The binder covers one face of a mostly helical target, the DUF2732 domain-containing protein. Down the middle runs a greasy strip of small and medium side chains: Leu33, Ala34, Val37, Ala41 and Ile44. Polar and positively charged residues flank it, chiefly Arg38, His45, Asn48 and Lys49, with Lys62 on a later helical stretch. A binder therefore has two jobs here: cover the grease and satisfy the charge.

Target sequence: MRNIETRNFEADAEVLNAMLSKAKSEQRSDDALAVSVRLAALAIHARNKEMSAAEIIELLDKESARFENQSRELH

The binder is a nanobody, a single antibody domain that makes contact mainly through three loops, CDR1 to CDR3. Its residues are numbered sequentially along the chain.

Starting nanobody: QVQLVESGGGLVRTGGSLRLSCAASGSIDDMVLVKWYRQAPGLQREWIATILQGVGVFYASSVEGRFTGSRENEETVYLYLNNLEPEDTAVYYCEVDDFDGNVSYWGQGTQVTVSS

Predicted complex (target, then binder):
Amino acid sequence: MRNIETRNFEADAEVLNAMLSKAKSEQRSDDALAVSVRLAALAIHARNKEMSAAEIIELLDKESARFENQSRELH
Amino acid sequence: QVQLVESGGGLVRTGGSLRLSCAASGSIDDMVLVKWYRQAPGLQREWIATILQGVGVFYASSVEGRFTGSRENEETVYLYLNNLEPEDTAVYYCEVDDFDGNVSYWGQGTQVTVSS
Repeated sequence: MRNIETRNFEADAEVLNAMLSKAKSEQRSDDALAVSVRLAALAIHARNKEMSAAEIIELLDKESARFENQSRELH
Repeated sequence: QVQLVESGGGLVRTGGSLRLSCAASGSIDDMVLVKWYRQAPGLQREWIATILQGVGVFYASSVEGRFTGSRENEETVYLYLNNLEPEDTAVYYCEVDDFDGNVSYWGQGTQVTVSS
């Protein structure tokens, strides 16, 4: 039962797949952190300005439009 | 009209330190979210740090442990650059978001040059 070349090939492929999956996970994690920081900043801004509910809704509408525009500019 | 001014750049030897500042003038409300970037000639602009009011500072892995961000007051933040290396040579920019205006403001940058 000496299938070392096949076992080594499968191990190399598994290592490569793990590296690719890790890179993809790290990018998603970085994106999530950026969104988290942005949302925290919006909340801090709203608190500093003592915004009303109506003003906060308007701020969120502007932020939603900002993300939508960002999506279009990438493509 | 809002203006951001980066300052504190200069020529320094490898291993040296600099303090950069980003100061706002005009009607930027609160500088809640301040980001630092750098750009070396011929390269893409690189994010290096984010300063979030009341929370802390987030760093790119390339500078973590060497650079320290801090807030002086509502209109000024600092970026301390320690243990500088030639690869840190770049123009350094700060960026501030104006959430009410849905715009970002950028300074014209400050040059950092690290010699061997």

All structures and binding outcomes here are computed, and none has been tested in the laboratory. Each step is compared with the parent, the best-scoring design so far.

## Step 1: Val32 and Phe58

The changes are alanine in place of Val32 (CDR1) and asparagine in place of Phe58 (CDR2). Together they are predicted to diminish binding, so the parent stays. In the parent, Val32 sits against target Ala41, Ile44 and His45, while Phe58 covers target Leu33 and Val37. The variant has no reliable modelled placement, so its new contacts can't be read. A likely reason is lost greasy surface: alanine is smaller, and asparagine is polar.

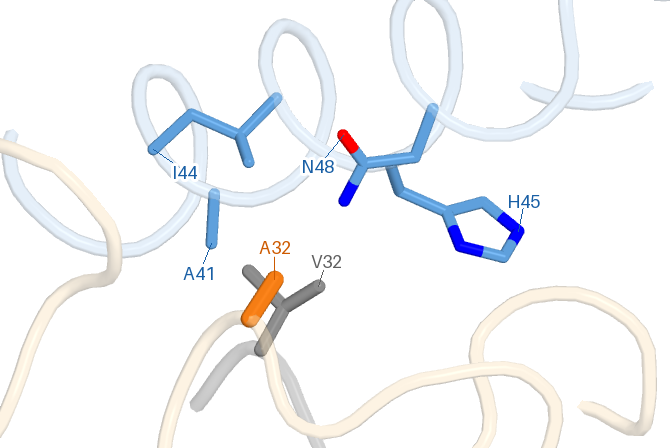
Alanine in place of Val32, with the old side chain in gray, the new one in orange and target Ala41, Ile44, His45 and Asn48 in blue. Only one of the repeated predictions is pictured each time, with dashes for its possible hydrogen bonds; the text goes by what most predictions agree on, which may be fewer bonds.

## Step 2: Asp97 and Asp100

Here CDR3 receives glycine in place of Asp97 and isoleucine in place of Asp100. The pair scores below the parent, which is kept. Asp97 forms a salt bridge with target Arg38. Asp100 forms one with Lys49, hydrogen-bonds to His45, and makes a backbone hydrogen bond to Lys62. The variant's pose is again unreliable, but neither new side chain carries a charge, so losing both acids probably hurts beside this basic patch.

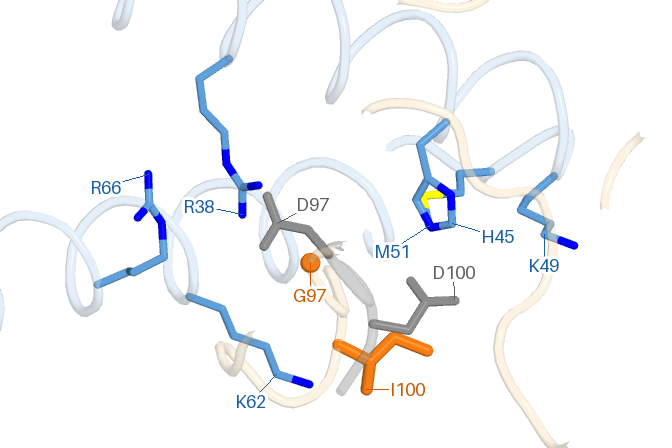
Glycine in place of Asp97 and isoleucine in place of Asp100, near target Arg38, His45, Lys49, Met51, Lys62 and Arg66.

## Step 3: Thr50 and Asn102

Tyrosine in place of Thr50 (CDR2) and serine in place of Asn102 (CDR3) are together predicted to boost binding, and this design becomes the new parent. Thr50 only grazes target Val37, whereas Tyr50 lies against Leu33, Ala34 and Val37. Nearby, the binder's framework Trp47 now reaches target Asp30 and Leu33. Position 102 makes only slight contact before and after. The larger aromatic ring probably helps by covering more of the greasy strip, though the two changes are not separated.

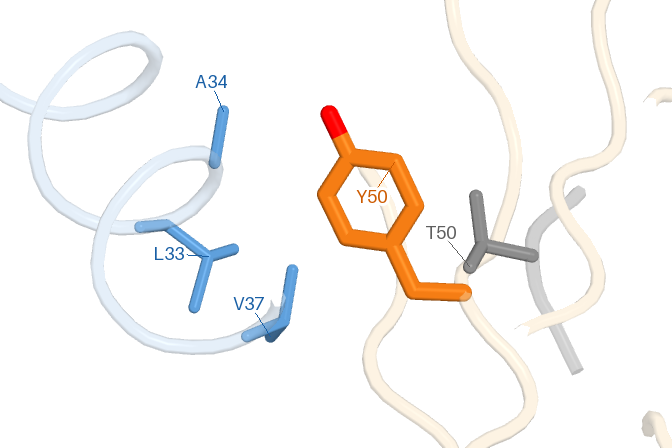
Tyrosine in place of Thr50, beside target Leu33, Ala34 and Val37.

## Step 4: Tyr50 and Ser102

Next come serine in place of Tyr50 and tyrosine in place of Ser102. The variant comes out behind in the prediction, and the parent is unchanged. Ser50 keeps only a light touch on target Val37, losing Leu33 and Ala34. Tyr102 does gain contact with Leu59 and Lys62, yet that doesn't make up the difference. An aromatic ring may be worth more over the greasy strip than at this edge.

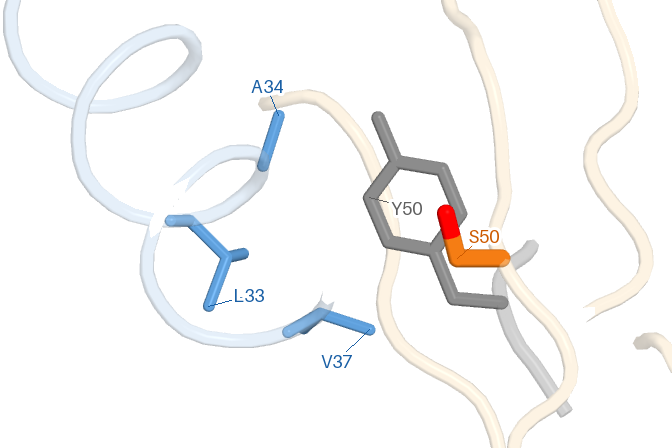
Serine in place of Tyr50, beside target Leu33, Ala34 and Val37.

## Step 5: Leu33 and Leu52

With phenylalanine in place of the binder's Leu33 (CDR1) and glutamate in place of Leu52 (CDR2), predicted affinity falls sharply. The parent stands. Its Leu33 rests on target Val37 and Ala41, and Leu52 on Ala41 and Ile44. No trustworthy pose emerges for the variant. Glutamate's negative charge is a poor match for such greasy neighbors, which may explain much of the loss, but the bulkier Phe33 could contribute.

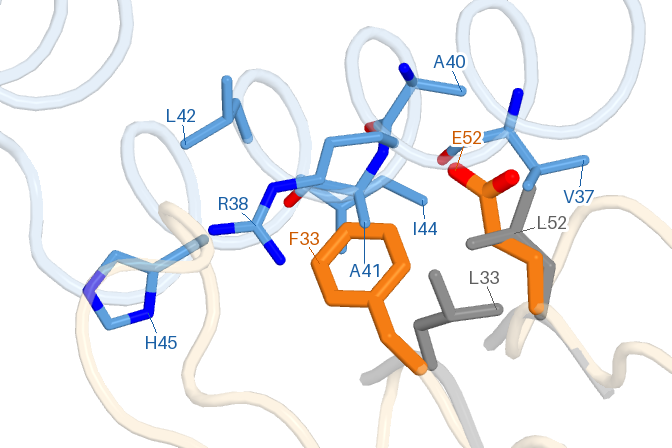
Phenylalanine in place of Leu33 and glutamate in place of Leu52, laid onto the earlier design's pose near target Val37, Arg38, Ala40, Ala41, Leu42, Ile44 and His45.

## Step 6: Tyr50 and Leu52

Phenylalanine in place of Tyr50 and histidine in place of Leu52 are expected to reduce affinity by a large margin, so the parent remains. Tyr50 covers target Leu33, Ala34 and Val37; Leu52 meets Ala41 and Ile44. The model gives no dependable placement for the replacements. Phenylalanine keeps an aromatic ring, so the more polar histidine is the likelier culprit, although this pairing can't prove it.

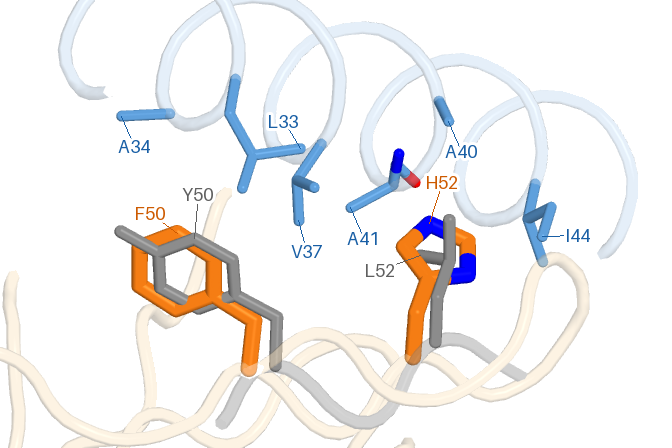
Phenylalanine in place of Tyr50 and histidine in place of Leu52, near target Leu33, Ala34, Val37, Ala40, Ala41 and Ile44.

## Step 7: Asp30 and Val32

Two CDR1 changes, asparagine in place of the binder's Asp30 and phenylalanine in place of Val32, are predicted to be harmful together. The parent is retained. Asp30 hydrogen-bonds to target Asn48, and Asn30 makes no lasting contact. Phe32 keeps Ala41 and Ile44 and adds His45, but elsewhere Leu52 loses Ile44 and Gln53 loses its hydrogen bond to Asn48. The bulkier ring may disturb its neighbors, so its extra contact brings no net gain.

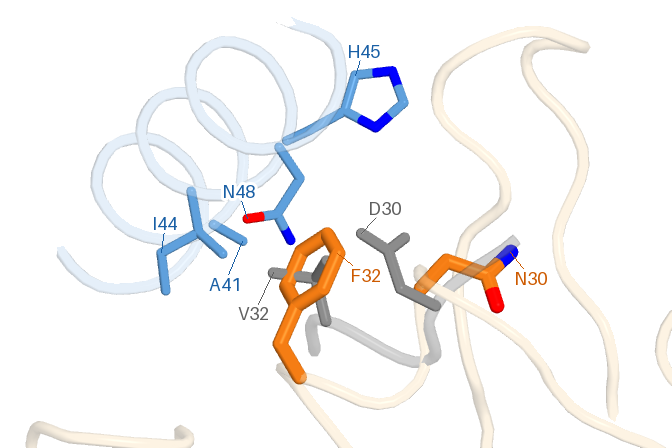
Phenylalanine in place of Val32 and asparagine in place of Asp30, near target Ala41, Ile44, His45 and Asn48.

## Step 8: Tyr50 and Phe58

Methionine in place of Tyr50 and glycine in place of Phe58 score far below the parent, which carries on. Met50 holds on to target Val37 but gives up Leu33 and Ala34. Gly58 contacts nothing steadily, where Phe58 covered Leu33 and Val37. The whole binder shifts in the model, and Trp47 loses Asp30 and Leu33. Removing two aromatic rings from the same greasy patch is the probable cause.

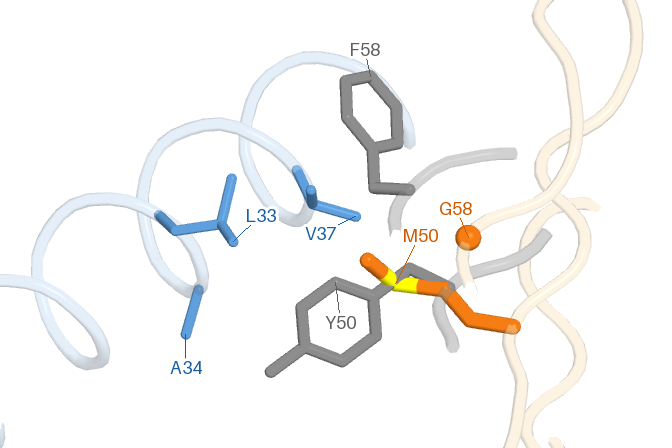
Methionine in place of Tyr50 and glycine in place of Phe58, beside target Leu33, Ala34 and Val37.

## Step 9: Asp30 and Phe99

Glycine in place of the binder's Asp30 and methionine in place of Phe99 (CDR3) look harmless in combination: the prediction is about level with the parent, which is kept. Gly30 loses the hydrogen bond to target Asn48. Met99 still reaches Arg38, Ala41 and His45, missing only Leu42. Methionine is also large and greasy, which may be why it substitutes tolerably for phenylalanine.

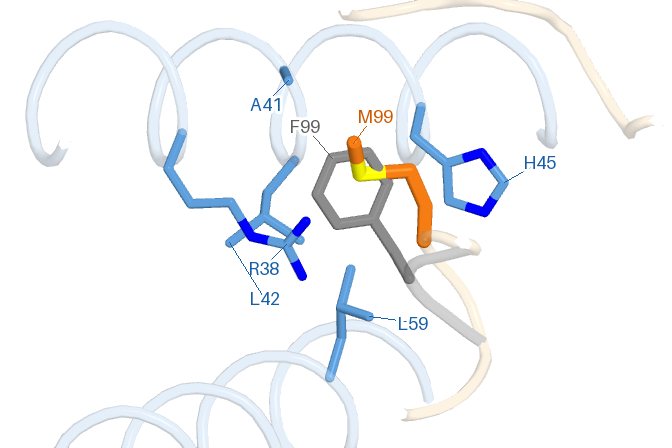
Methionine in place of Phe99, near target Arg38, Ala41, Leu42, His45 and Leu59.

## Step 10: Asp29 and Tyr50

Now serine replaces Asp29 (CDR1) and threonine replaces Tyr50. This combination is predicted to diminish binding, and the parent holds its place. Asp29 forms a salt bridge with target Lys49, while uncharged Ser29 merely brushes His45 and Lys49. Thr50 retains only a slight touch on Val37. Lost charge pairing and lost greasy cover both plausibly count, and their shares can't be separated.

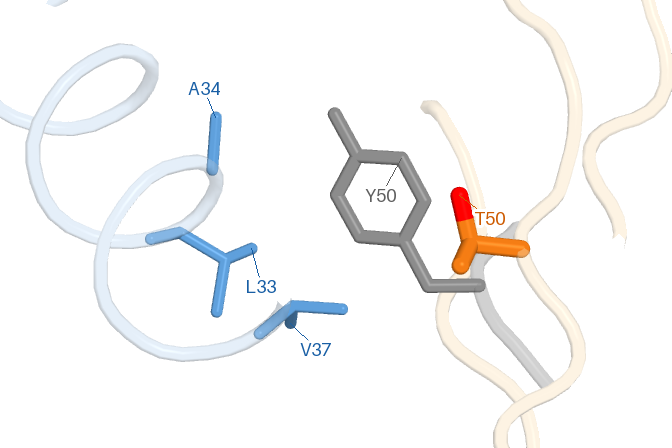
Threonine in place of Tyr50, beside target Leu33, Ala34 and Val37.

## Step 11: Phe58 and Phe99

Aspartate in place of Phe58 and tyrosine in place of Phe99 come out behind in the prediction, leaving the parent as it was. Asp58 keeps target Leu33 but loses Val37. Tyr99 touches His45, Lys49 and Met51 and makes a backbone hydrogen bond to Arg38, but it leaves Ala41 and Leu42. The salt bridge from Asp97 to Arg38 disappears too. Placing a charged side chain against the greasy strip is a likely part of the problem.

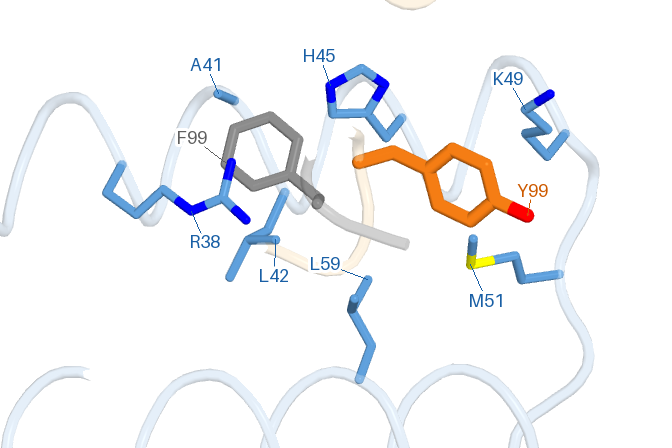
Tyrosine in place of Phe99, near target Arg38, Ala41, Leu42, His45, Lys49, Met51 and Leu59.

## Step 12: Leu52 and Phe99

Lysine in place of Leu52 and tryptophan in place of Phe99 are predicted to weaken binding greatly, and the parent is not replaced. Leu52 sits on target Ala41 and Ile44; Phe99 spans Arg38, Ala41, Leu42 and His45. The variant's pose is too uncertain to compare contacts. Lysine's positive charge suits neither the greasy surface nor the basic residues around it, a reasonable explanation that leaves tryptophan's role open.

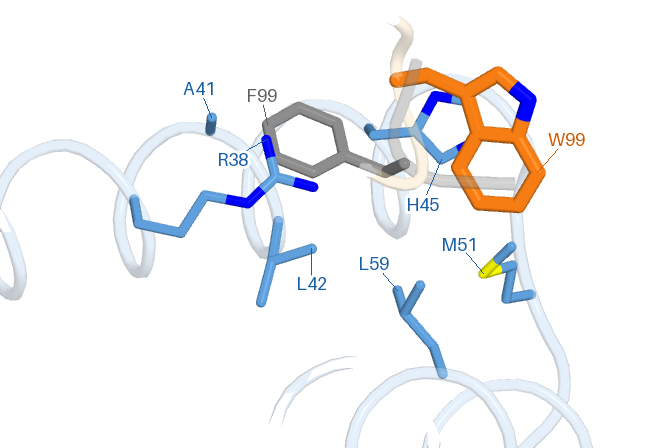
Tryptophan in place of Phe99, near target Arg38, Ala41, Leu42, His45, Met51 and Leu59.

## Step 13: Asp97 and Gly101

Proline in place of Asp97 and arginine in place of Gly101, both in CDR3, are together expected to enhance affinity. This design becomes the parent. The contacts don't explain why: Pro97 only grazes target Arg38, giving up the salt bridge, and Arg101 makes no lasting contact, just like Gly101 before it.

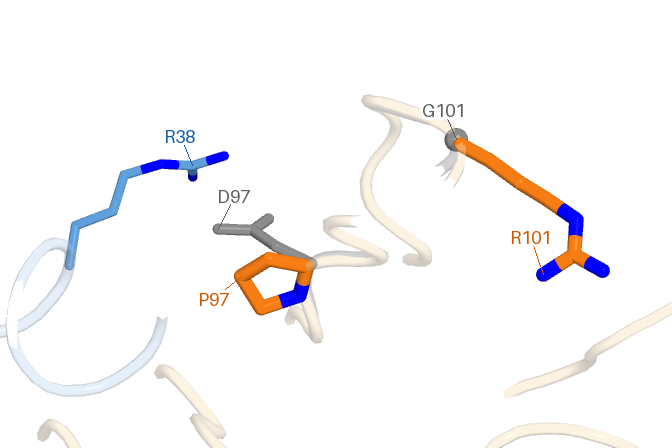
Proline in place of Asp97 and arginine in place of Gly101, near target Arg38.

## Step 14: Gln53 and Pro97

Arginine in place of Gln53 (CDR2) and aspartate in place of Pro97 are predicted to be harmful as a pair, so the parent stays. Asp97 regains its salt bridge with target Arg38. Gln53, however, hydrogen-bonds to Asn48, and Arg53 offers only faint contact with Ile44 and Asn48. A long, charged side chain may fit poorly beside Ile44.

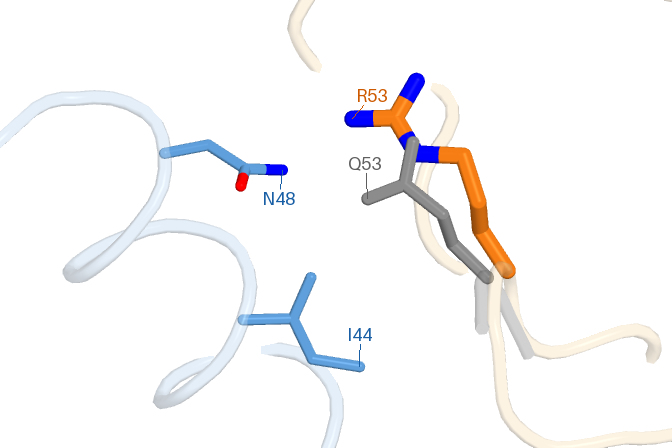
Arginine in place of Gln53, near target Ile44 and Asn48.

## Step 15: Tyr50 and Pro97

Threonine in place of Tyr50 and aspartate in place of Pro97 put the design far below the parent, which is kept. The salt bridge to target Arg38 returns, but Thr50 barely reaches Val37, and Trp47 loses its contacts with Asp30. The smaller side chain probably leaves the greasy strip exposed, and the regained salt bridge does not compensate.

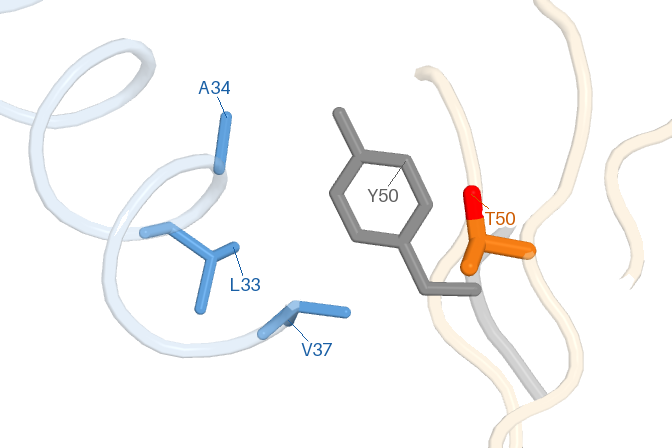
Threonine in place of Tyr50, beside target Leu33, Ala34 and Val37.

## Step 16: Leu33 and Leu52

Proline in place of the binder's Leu33 and isoleucine in place of Leu52 are predicted to cut affinity heavily, and the parent is unchanged. Those two leucines cover target Val37, Ala41 and Ile44. No dependable pose is found for the variant. Isoleucine is as greasy as leucine, so proline, which restricts the backbone, is the stronger suspect, though not a proven one.

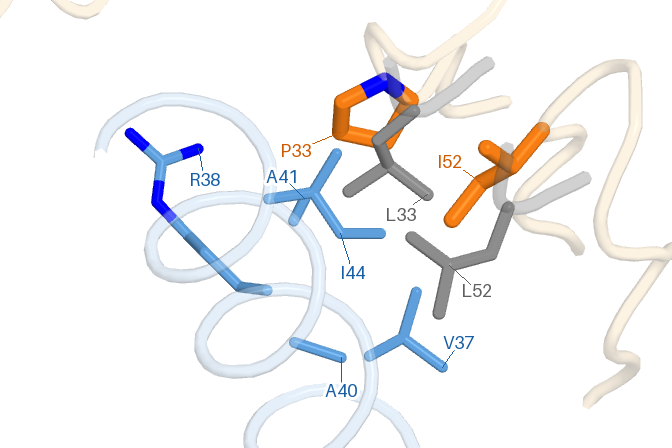
Proline in place of Leu33 and isoleucine in place of Leu52, near target Val37, Arg38, Ala40, Ala41 and Ile44.

## The final design

The best design is the parent from Step 13, carrying Tyr50, Pro97, Arg101 and Ser102. It is predicted to bind far better than the starting nanobody, with moderate confidence in its modelled interface.

Final nanobody: QVQLVESGGGLVRTGGSLRLSCAASGSIDDMVLVKWYRQAPGLQREWIAYILQGVGVFYASSVEGRFTGSRENEETVYLYLNNLEPEDTAVYYCEVPDFDRSVSYWGQGTQVTVSS

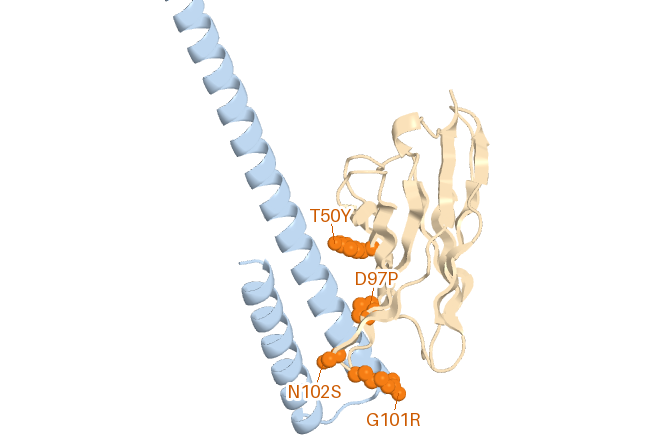
The whole final complex, with the target in pale blue, the binder in pale orange and the side chains that differ from the start as orange spheres.

## What this target wants from a binder

The predictions favor a greasy, well-filled center. Position 50 does best with tyrosine: serine, threonine and methionine all cover less of target Leu33, Ala34 and Val37, and every variant replacing Tyr50 scores lower. Phenylalanine there remains unresolved, since it was tried only alongside a change at Leu52. Phe58 supports the same patch, and asparagine, glycine and aspartate all appear in weaker variants. Leu33 and Leu52 of the binder are best left alone, and charged or polar side chains at 52 look especially risky. Val32 seems to suit its place, as neither a smaller nor a larger replacement came out ahead. Position 99 wants a large greasy side chain, and methionine appears tolerable.

Around the rim, acids at 29 and 100 match the target's basic residues, although each was tested only alongside another change. Asp30 looks less critical, and Gln53 is better kept than changed to arginine. The salt bridge from position 97 to Arg38 seems dispensable, since the best design lacks it. Because the changes came in pairs, these remain working preferences to be tested one at a time.